Biochemist: What surface does this minibinder cover on HndA, a subunit of an NADP-reducing hydrogenase from Planctomycetota? Here are the sequences.

Target: MAERILTDKMIEEIRAFIPRYPSKQAVTVPALHIVNEHLRCVPRQAVVEIAQILELHPSQVQDTLTFYGYFKQDAPGGKCRVWVCRSIACALRGADELLEHLEHKLHVKAGETTPDGRISLEYAECLGACEHAPCILANDDLHQSVSPEQAEQLVASVK

Starting binder, 90 residues: GRSDEEELLRMARRLMSEEVIERLKGGDESYLNRFIRVVRRIARNSSYARFYGSFEKRFEEIKKNGDYRRIRLHLELFEGFLMYRLARDS

This is the structural model for those sequences.
């Protein structure tokens, strides 16, 4: 039996959303985000605990988590998660070269996190800003028309 | 911005209304199509583009397959996402 993952603070934050919705199903997304804000991942035990709070089956919470493909479960993501857009428009404007450049600079492959825990390097099929390709999303910050030099500066600035 | 998320929230809630869902199940996809276009427009310049993209992809799959039995679930999840965003912006 696993140790409790959710702190009292996380539980309070999740519960604060419950009265704002007509169904507890809708609170699944805020709950996943709240856990991810604190832990930088959503461990399997957290899925079970969210399900208990919301009176859902754990599979309902897991299905929602898996659907987005955003939340890591096995280990915390880096302090900064960097996604490089690999849509067709971005590929035509050098997105693959940009991703390879960052892989070389950071000594990781796409999908991996640097050993010091600072950077997770990832790719996405589309970030929704393809007319401004190539695009990088650094946590919540969208960067457009990014040169390799600008990408290096961005990752170097992460403490 | 905030006004965009508020617009999407209003549209999602209207799309969840029984009357609009019944029209959708009867083949009137006009409101869903308009909703998806607004989601797509907003996602283009949002730092949350990945999440908007995931929702857009799901709504397009439901439309393509005509399997509207689950659309309310996905609209509820989208509502949850928007409310989370609005809570963090204030």
């Amino acid at each position: 039996m696993a140790e409790r993952i959710l702190t009292d603070k996380m539980i309070e934050e999740i519960r604060a959303f419950i009265p704002r919705y007509p169904s507890k199903q809708a609170v699944t997304v805020p709950a996943l985000h709240i856990v991810n804000e604190h832990l930088r991942c959503v461990p399997r035990q957290a899925v079970v605990e969210i399900a208990q709070i919301l009176e859902l089956h754990p599979s309902q919470v897991q299905d929602t988590l898996t659907f987005y493909g955003y939340f890591k479960q096995d280990a915390p993501g880096g302090k900064c998660r960097v996604w490089v857009c690999r849509s067709i428009a971005c590929a035509l404007r050098g997105a693959d070269e940009l991703l390879e450049h960052l892989e070389h600079k950071l000594h990781v492959k796409a999908g991996e996190t640097t050993p010091d825990g600072r950077i997770s390097l990832e790719y996405a099929e589309c970030l929704g800003a393809c007319e401004h390709a190539p695009c990088i999303l650094a946590n919540d910050d969208l960067h457009q028309s990014v040169s390799p030099e600008q990408a290096e500066q961005l990752v170097a600035s992460v403490k | 911005g905030r006004s965009d998320e508020e617009e999407l929230l209003r549209m999602a809630r209207r799309l969840m209304s029984e009357e609009v869902i019944e029209r959708l199940k009867g083949g009137d996809e006009s409101y869903l199509n308009r909703f998806i276009r607004v989601v797509r427009r907003i996602a283009r310049n949002s730092s949350y583009a990945r999440f908007y993209g995931s929702f857009e992809k799901r709504f397009e799959e439901i439309k393509k397959n005509g399997d509207y039995r689950r659309i309310r679930l996905h609209l509820e999840l989208f509502e949850g996402f928007l409310m989370y965003r609005l809570a963090r912006d204030s």

Structural biologist: A helical face of the target carrying F17, V29, P30, H33, E37, F67 and Y68, with loops around Y21, Y70 and D140. The binder meets it mainly through helices 4 and 5. All structures and binding outcomes here are computed, not measured. Each trial makes replacements in the binder and is compared with the parent, the best design so far.

Biochemist: Is binding better after G80->D, or not?

Structural biologist: It's predicted to be worse. G80, in helix 5, lies just against the target's Y21, A26, V29 and P30. Aspartate packs on the first three and its backbone hydrogen-bonds to Y21, but binder contacts with the target's S23, Q25 and D140 disappear. A charge may be awkward in this tight, largely nonpolar spot.

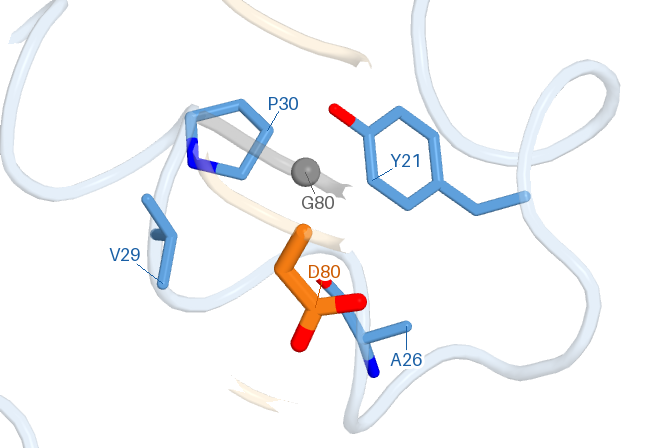
G80->D, with the old residue gray, the new one orange, and the target's Y21, A26, V29 and P30 blue. Dashes in these pictures mark polar contacts in a single prediction; the text counts only contacts that most of the models share.

Biochemist: Briefly: R58->K and binding?

Structural biologist: Essentially no predicted effect. Both side chains pack from helix 4 onto the target's F67, which the binder's F55 now also reaches. Either long, positive side chain seems to serve.

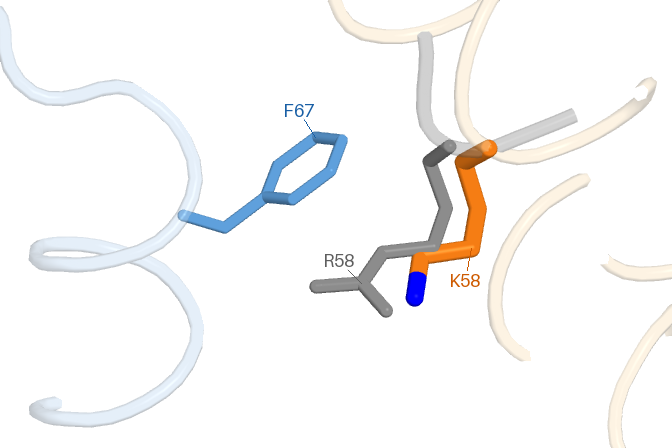
R58->K beside the target's F67.

Biochemist: How would you characterise the impact of R50->K, E76->A, F81->Y and Y84->H together on the bound state?

Structural biologist: It's predicted to be greatly destabilised, with no reliable placement of the binder. In the parent, R50 hydrogen-bonds to the target's G69 backbone and packs on W83, E76 bonds to S23, and F81 rests on V29. Y84 covers P30 and H33 and bonds to E37. With all four disturbed, none can be singled out.

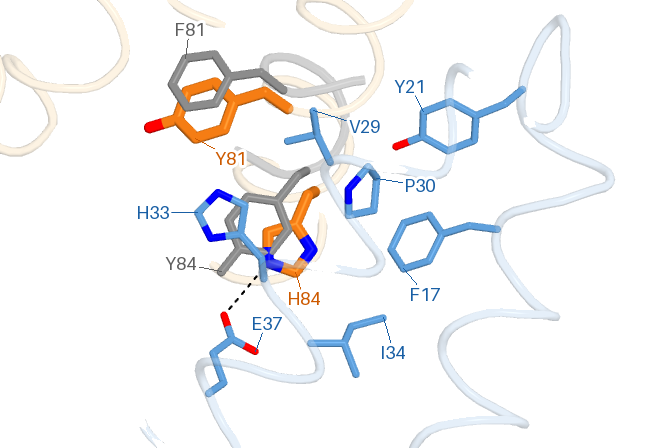
Y84->H and F81->Y with the target's F17, Y21, V29, P30, H33, I34 and E37.

Biochemist: Would you expect G80->N to help this binder engage the target?

Structural biologist: No, it should hinder engagement severely. Glycine's close approach to the target's Y21 and A26 gives way to an uncertain pose. Asparagine is neutral, so charge alone can't explain the trouble here.

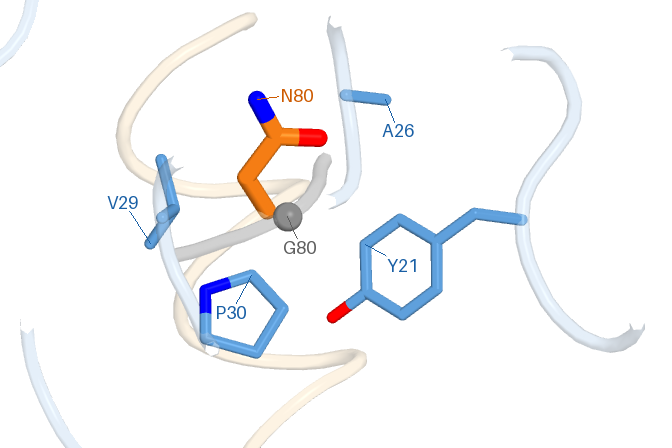
G80->N among the target's Y21, A26, V29 and P30.

Biochemist: Should I expect G80->S to boost binding?

Structural biologist: No, expect a steep decline, again without a dependable pose. Even serine fares badly, suggesting that this parent has little room for a side chain there. Why the larger aspartate does less harm is unclear.

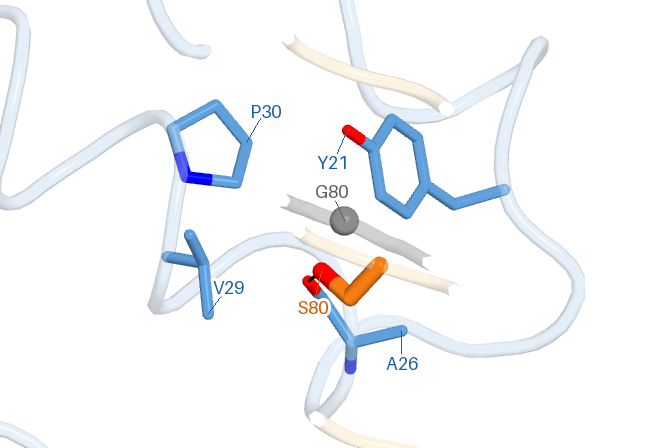
G80->S among the target's Y21, A26, V29 and P30.

Biochemist: Is the S46->G variant predicted to strengthen or weaken binding?

Structural biologist: Neither; predicted binding stays about the same. S46, in the loop before helix 4, only grazes the target's L142. Glycine loses that, and the binder's S47 stops packing on D140, apparently at little cost. The starting design remains the parent.

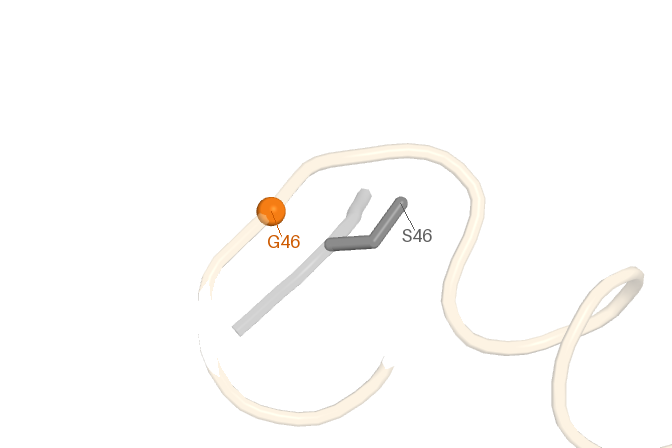
S46->G, with no target residue near enough to draw.

Biochemist: Is binding better after G53->F, or not?

Structural biologist: Better, yes, in the prediction, and this becomes the parent. Neither residue makes steady contact with the target. The binder's R50 trades its bond to the G69 backbone for packing on Y70, which hardly explains the gain. Replacing a flexible glycine might steady helix 4.

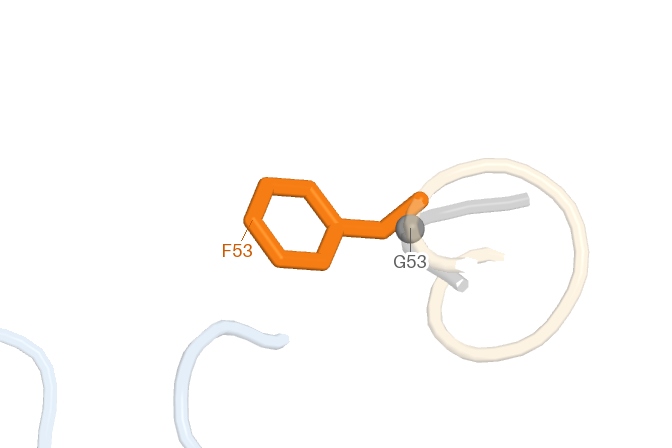
G53->F, with no target residue near enough to draw.

Biochemist: Briefly: S47->D and binding?

Structural biologist: It's predicted to impair it badly. In the binder's loop, S47 packs on the target's D140 and hydrogen-bonds to its backbone. Aspartate keeps only a glancing contact, plausibly because the two negative charges repel. New packing by helix 5 on the target's F17, F67 and Y68 doesn't compensate.

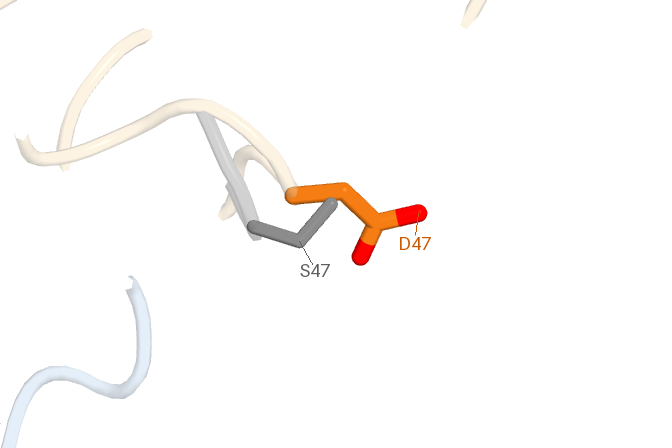
S47->D, with the old binder laid onto the new pose and no target residue near enough to draw.

Biochemist: How would you characterise the impact of L73->Q on the bound state?

Structural biologist: The modelled bound state is strongly destabilised. L73, in helix 5, packs on the target's Q25, whereas glutamine scarcely reaches it. Leucine's nonpolar bulk probably matters, though that is a large penalty for one contact.

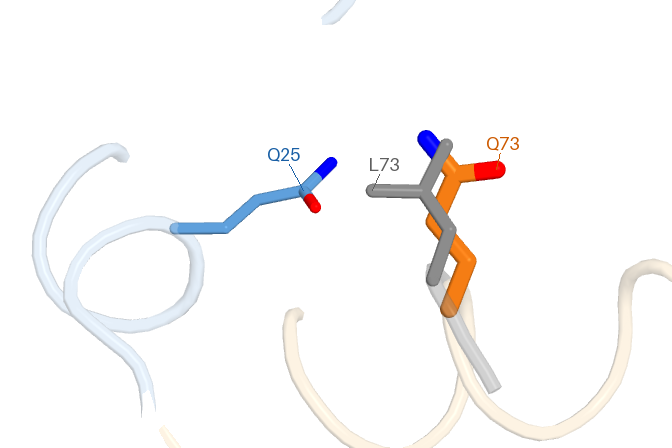
L73->Q beside the target's Q25.

Biochemist: Would you expect R13->K, Y48->L, L73->V and E79->D together to help engagement?

Structural biologist: No, they should hinder it greatly. Position 13, in helix 1, loses a faint contact with the target's R20. Position 48 still just brushes D140, and 79 still packs on Y21. The shorter valine loses most of the contact with Q25, echoing the previous trial, but its share of the blame is unknown.

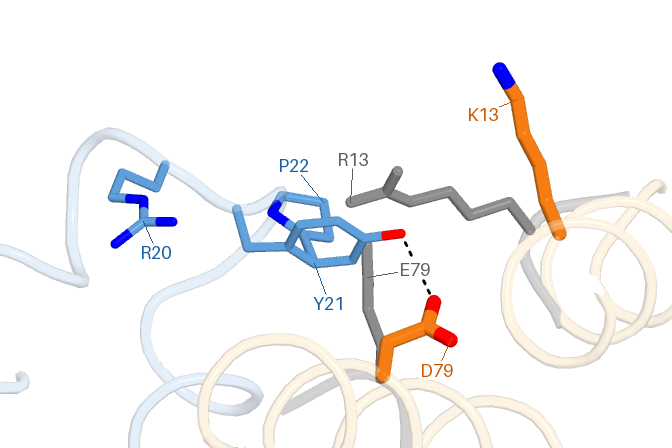
E79->D and R13->K with the target's R20, Y21 and P22.

Biochemist: Should I expect Y84->F to boost binding?

Structural biologist: No, expect little change. Phenylalanine loses the hydrogen bond from helix 5 to the target's E37 but keeps the packing on P30, H33 and E37. That suggests the hydroxyl is dispensable while the ring remains. The parent keeps tyrosine.

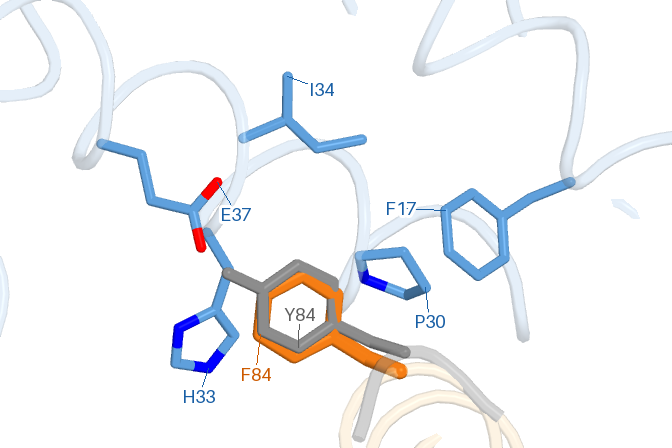
Y84->F with the target's F17, P30, H33, I34 and E37.

Biochemist: Is the variant with Y48->A, G80->N, F81->L and R88->M predicted to strengthen or weaken binding?

Structural biologist: Predicted to weaken it greatly, with a shifted pose. N80 packs and hydrogen-bonds around the target's Y21 and A26, L81 settles on H33, and A48 stays marginal. However, methionine forfeits R88's salt bridges to the target's E13 and E37, while the binder's S47 leaves D140 and L73 leaves Q25. The losses may outweigh the gains, but no single replacement is isolated.

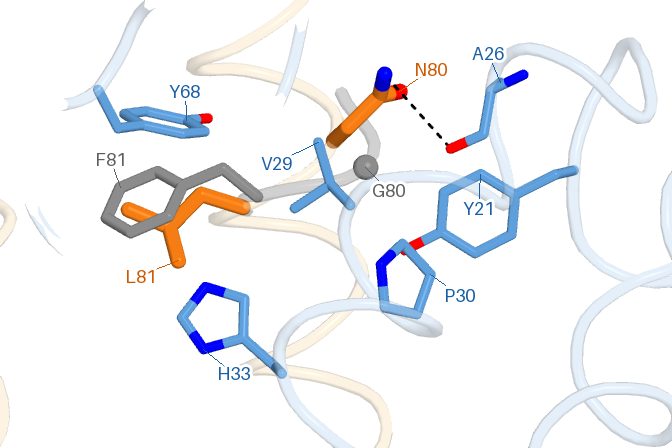
G80->N and F81->L with the target's Y21, A26, V29, P30, H33 and Y68.

Biochemist: Is binding better after A49->S, or not?

Structural biologist: No, the prediction is worse. A49, in helix 4, packs on the target's L127; serine loses that and merely skims L137. A hydroxyl probably suits these leucines less than a methyl does, even though the binder's R50 regains its bond to the G69 backbone.

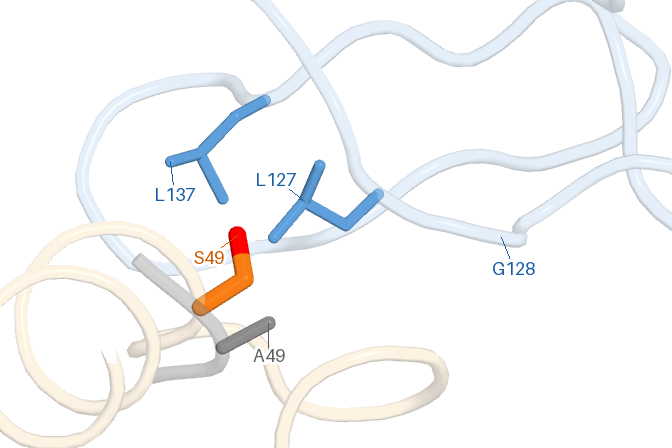
A49->S near the target's L127, G128 and L137.

Biochemist: Briefly: F51->Y and binding?

Structural biologist: It's predicted to improve it, giving a new parent that also retains F53. From helix 4, F51 packs on the target's H33 and Y70. Tyrosine keeps both and adds Y68. These rings all carry polar groups, so they may welcome a hydroxyl, although no new hydrogen bond appears.

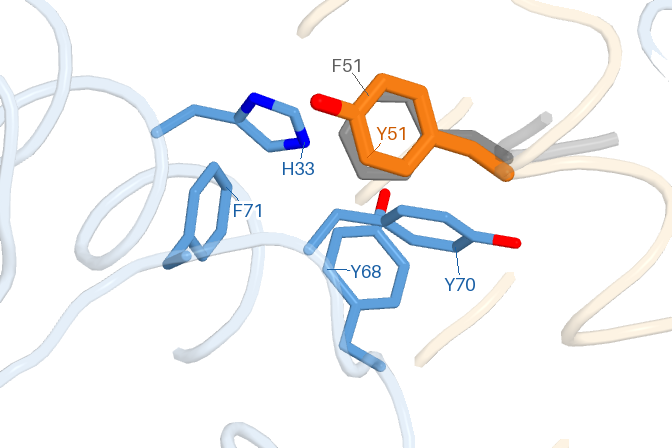
F51->Y among the target's H33, Y68, Y70 and F71.

Biochemist: How would you characterise the impact of R70->K on the bound state?

Structural biologist: The modelled bound state is essentially unaltered. Neither residue, in helix 5, holds a steady target contact, and the charge is conserved. The binder's Y48 loses a hydrogen bond to D140 with no evident penalty. R70 stays.

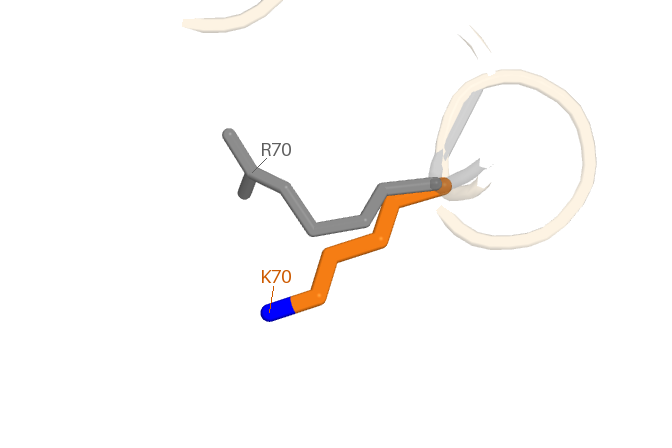
R70->K, with no target residue near enough to draw.

Biochemist: Would you expect S47->D, H74->A, G80->D and A87->I together to help engagement?

Structural biologist: Yes, they should help, and all four enter the parent. The pose shifts. A74 packs on the target's F67, which histidine hardly reached. I87 extends alanine's contact with F17 to R20 and Y21. D80 packs on Y21, A26 and V29, and its backbone bonds to Y21. D47 gives up serine's bond to D140, but the binder's A49 backbone now bonds to that residue. Meanwhile R44 engages the target's G128 and L142, as N45 releases G128 and Q144.

Each aspartate was unfavourable alone in an earlier parent. The new pose may accommodate them, or the other replacements may outweigh their cost; the credit belongs to the set.

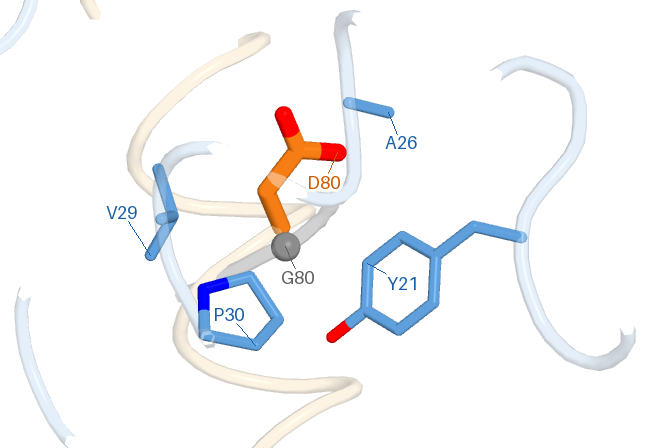
G80->D among the target's Y21, A26, V29 and P30.

Biochemist: Should I expect Y51->D to boost binding?

Structural biologist: No, expect about the same. Tyrosine packs on the target's H33 and Y70. Aspartate still packs on Y70 and hydrogen-bonds to H33, Y68 and Y70, so polar bonds may substitute for the ring. Elsewhere, R58 gains a bond to the target's T66 backbone and L73 leaves F67. The parent keeps Y51.

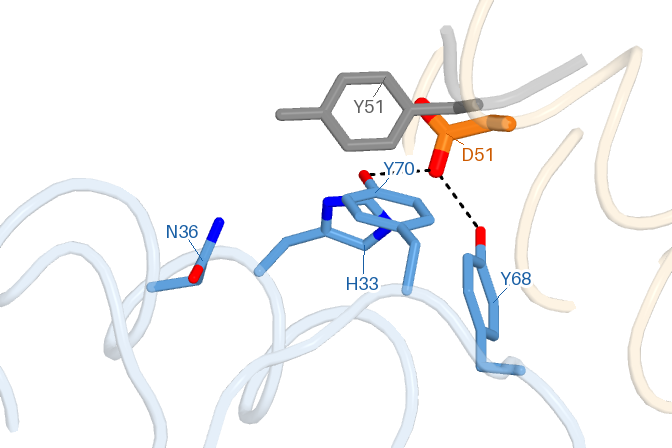
Y51->D among the target's H33, N36, Y68 and Y70.

Biochemist: Which design is best overall?

Structural biologist: The one carrying S47->D, F51->Y, G53->F, H74->A, G80->D and A87->I. It is predicted to bind far better than the start, with a confidently modelled interface.

Final binder: GRSDEEELLRMARRLMSEEVIERLKGGDESYLNRFIRVVRRIARNSDYARYYFSFEKRFEEIKKNGDYRRIRLALELFEDFLMYRLIRDS

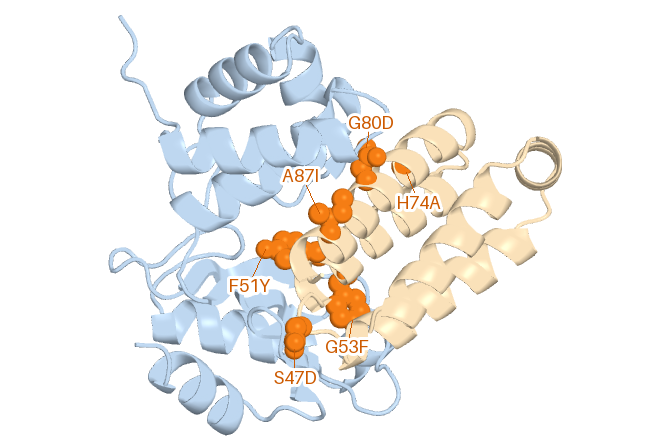
The final complex, with the target pale blue, the binder pale orange, and side chains that differ from the start as orange spheres.

Biochemist: So what does this target want from a binder?

Structural biologist: The predictions favor broad packing from two helices, edged with polar bonds. On helix 5, that means leucines at 73 and 77 and alanine at 74 against the target's F67, an aromatic ring at 84 over P30 and H33, and isoleucine at 87 by F17 and Y21. R88 pairs with the target's E37. Several of these were never tested alone.

On helix 4, the predictions favor alanine over serine at 49, and phenylalanine at 53, which in the final pose reaches the target's L127 and L137. R50 forms a salt bridge with the target's D140. Position 51 takes tyrosine or a hydrogen-bonding aspartate beside H33 and Y70, and a long, positive side chain suits 58.

Avoid glutamine at 73 and lone polar replacements at 80, and be wary of aspartate at 47. Those two aspartates are favored only within the combination that shifts the pose, so judge each replacement in its parent.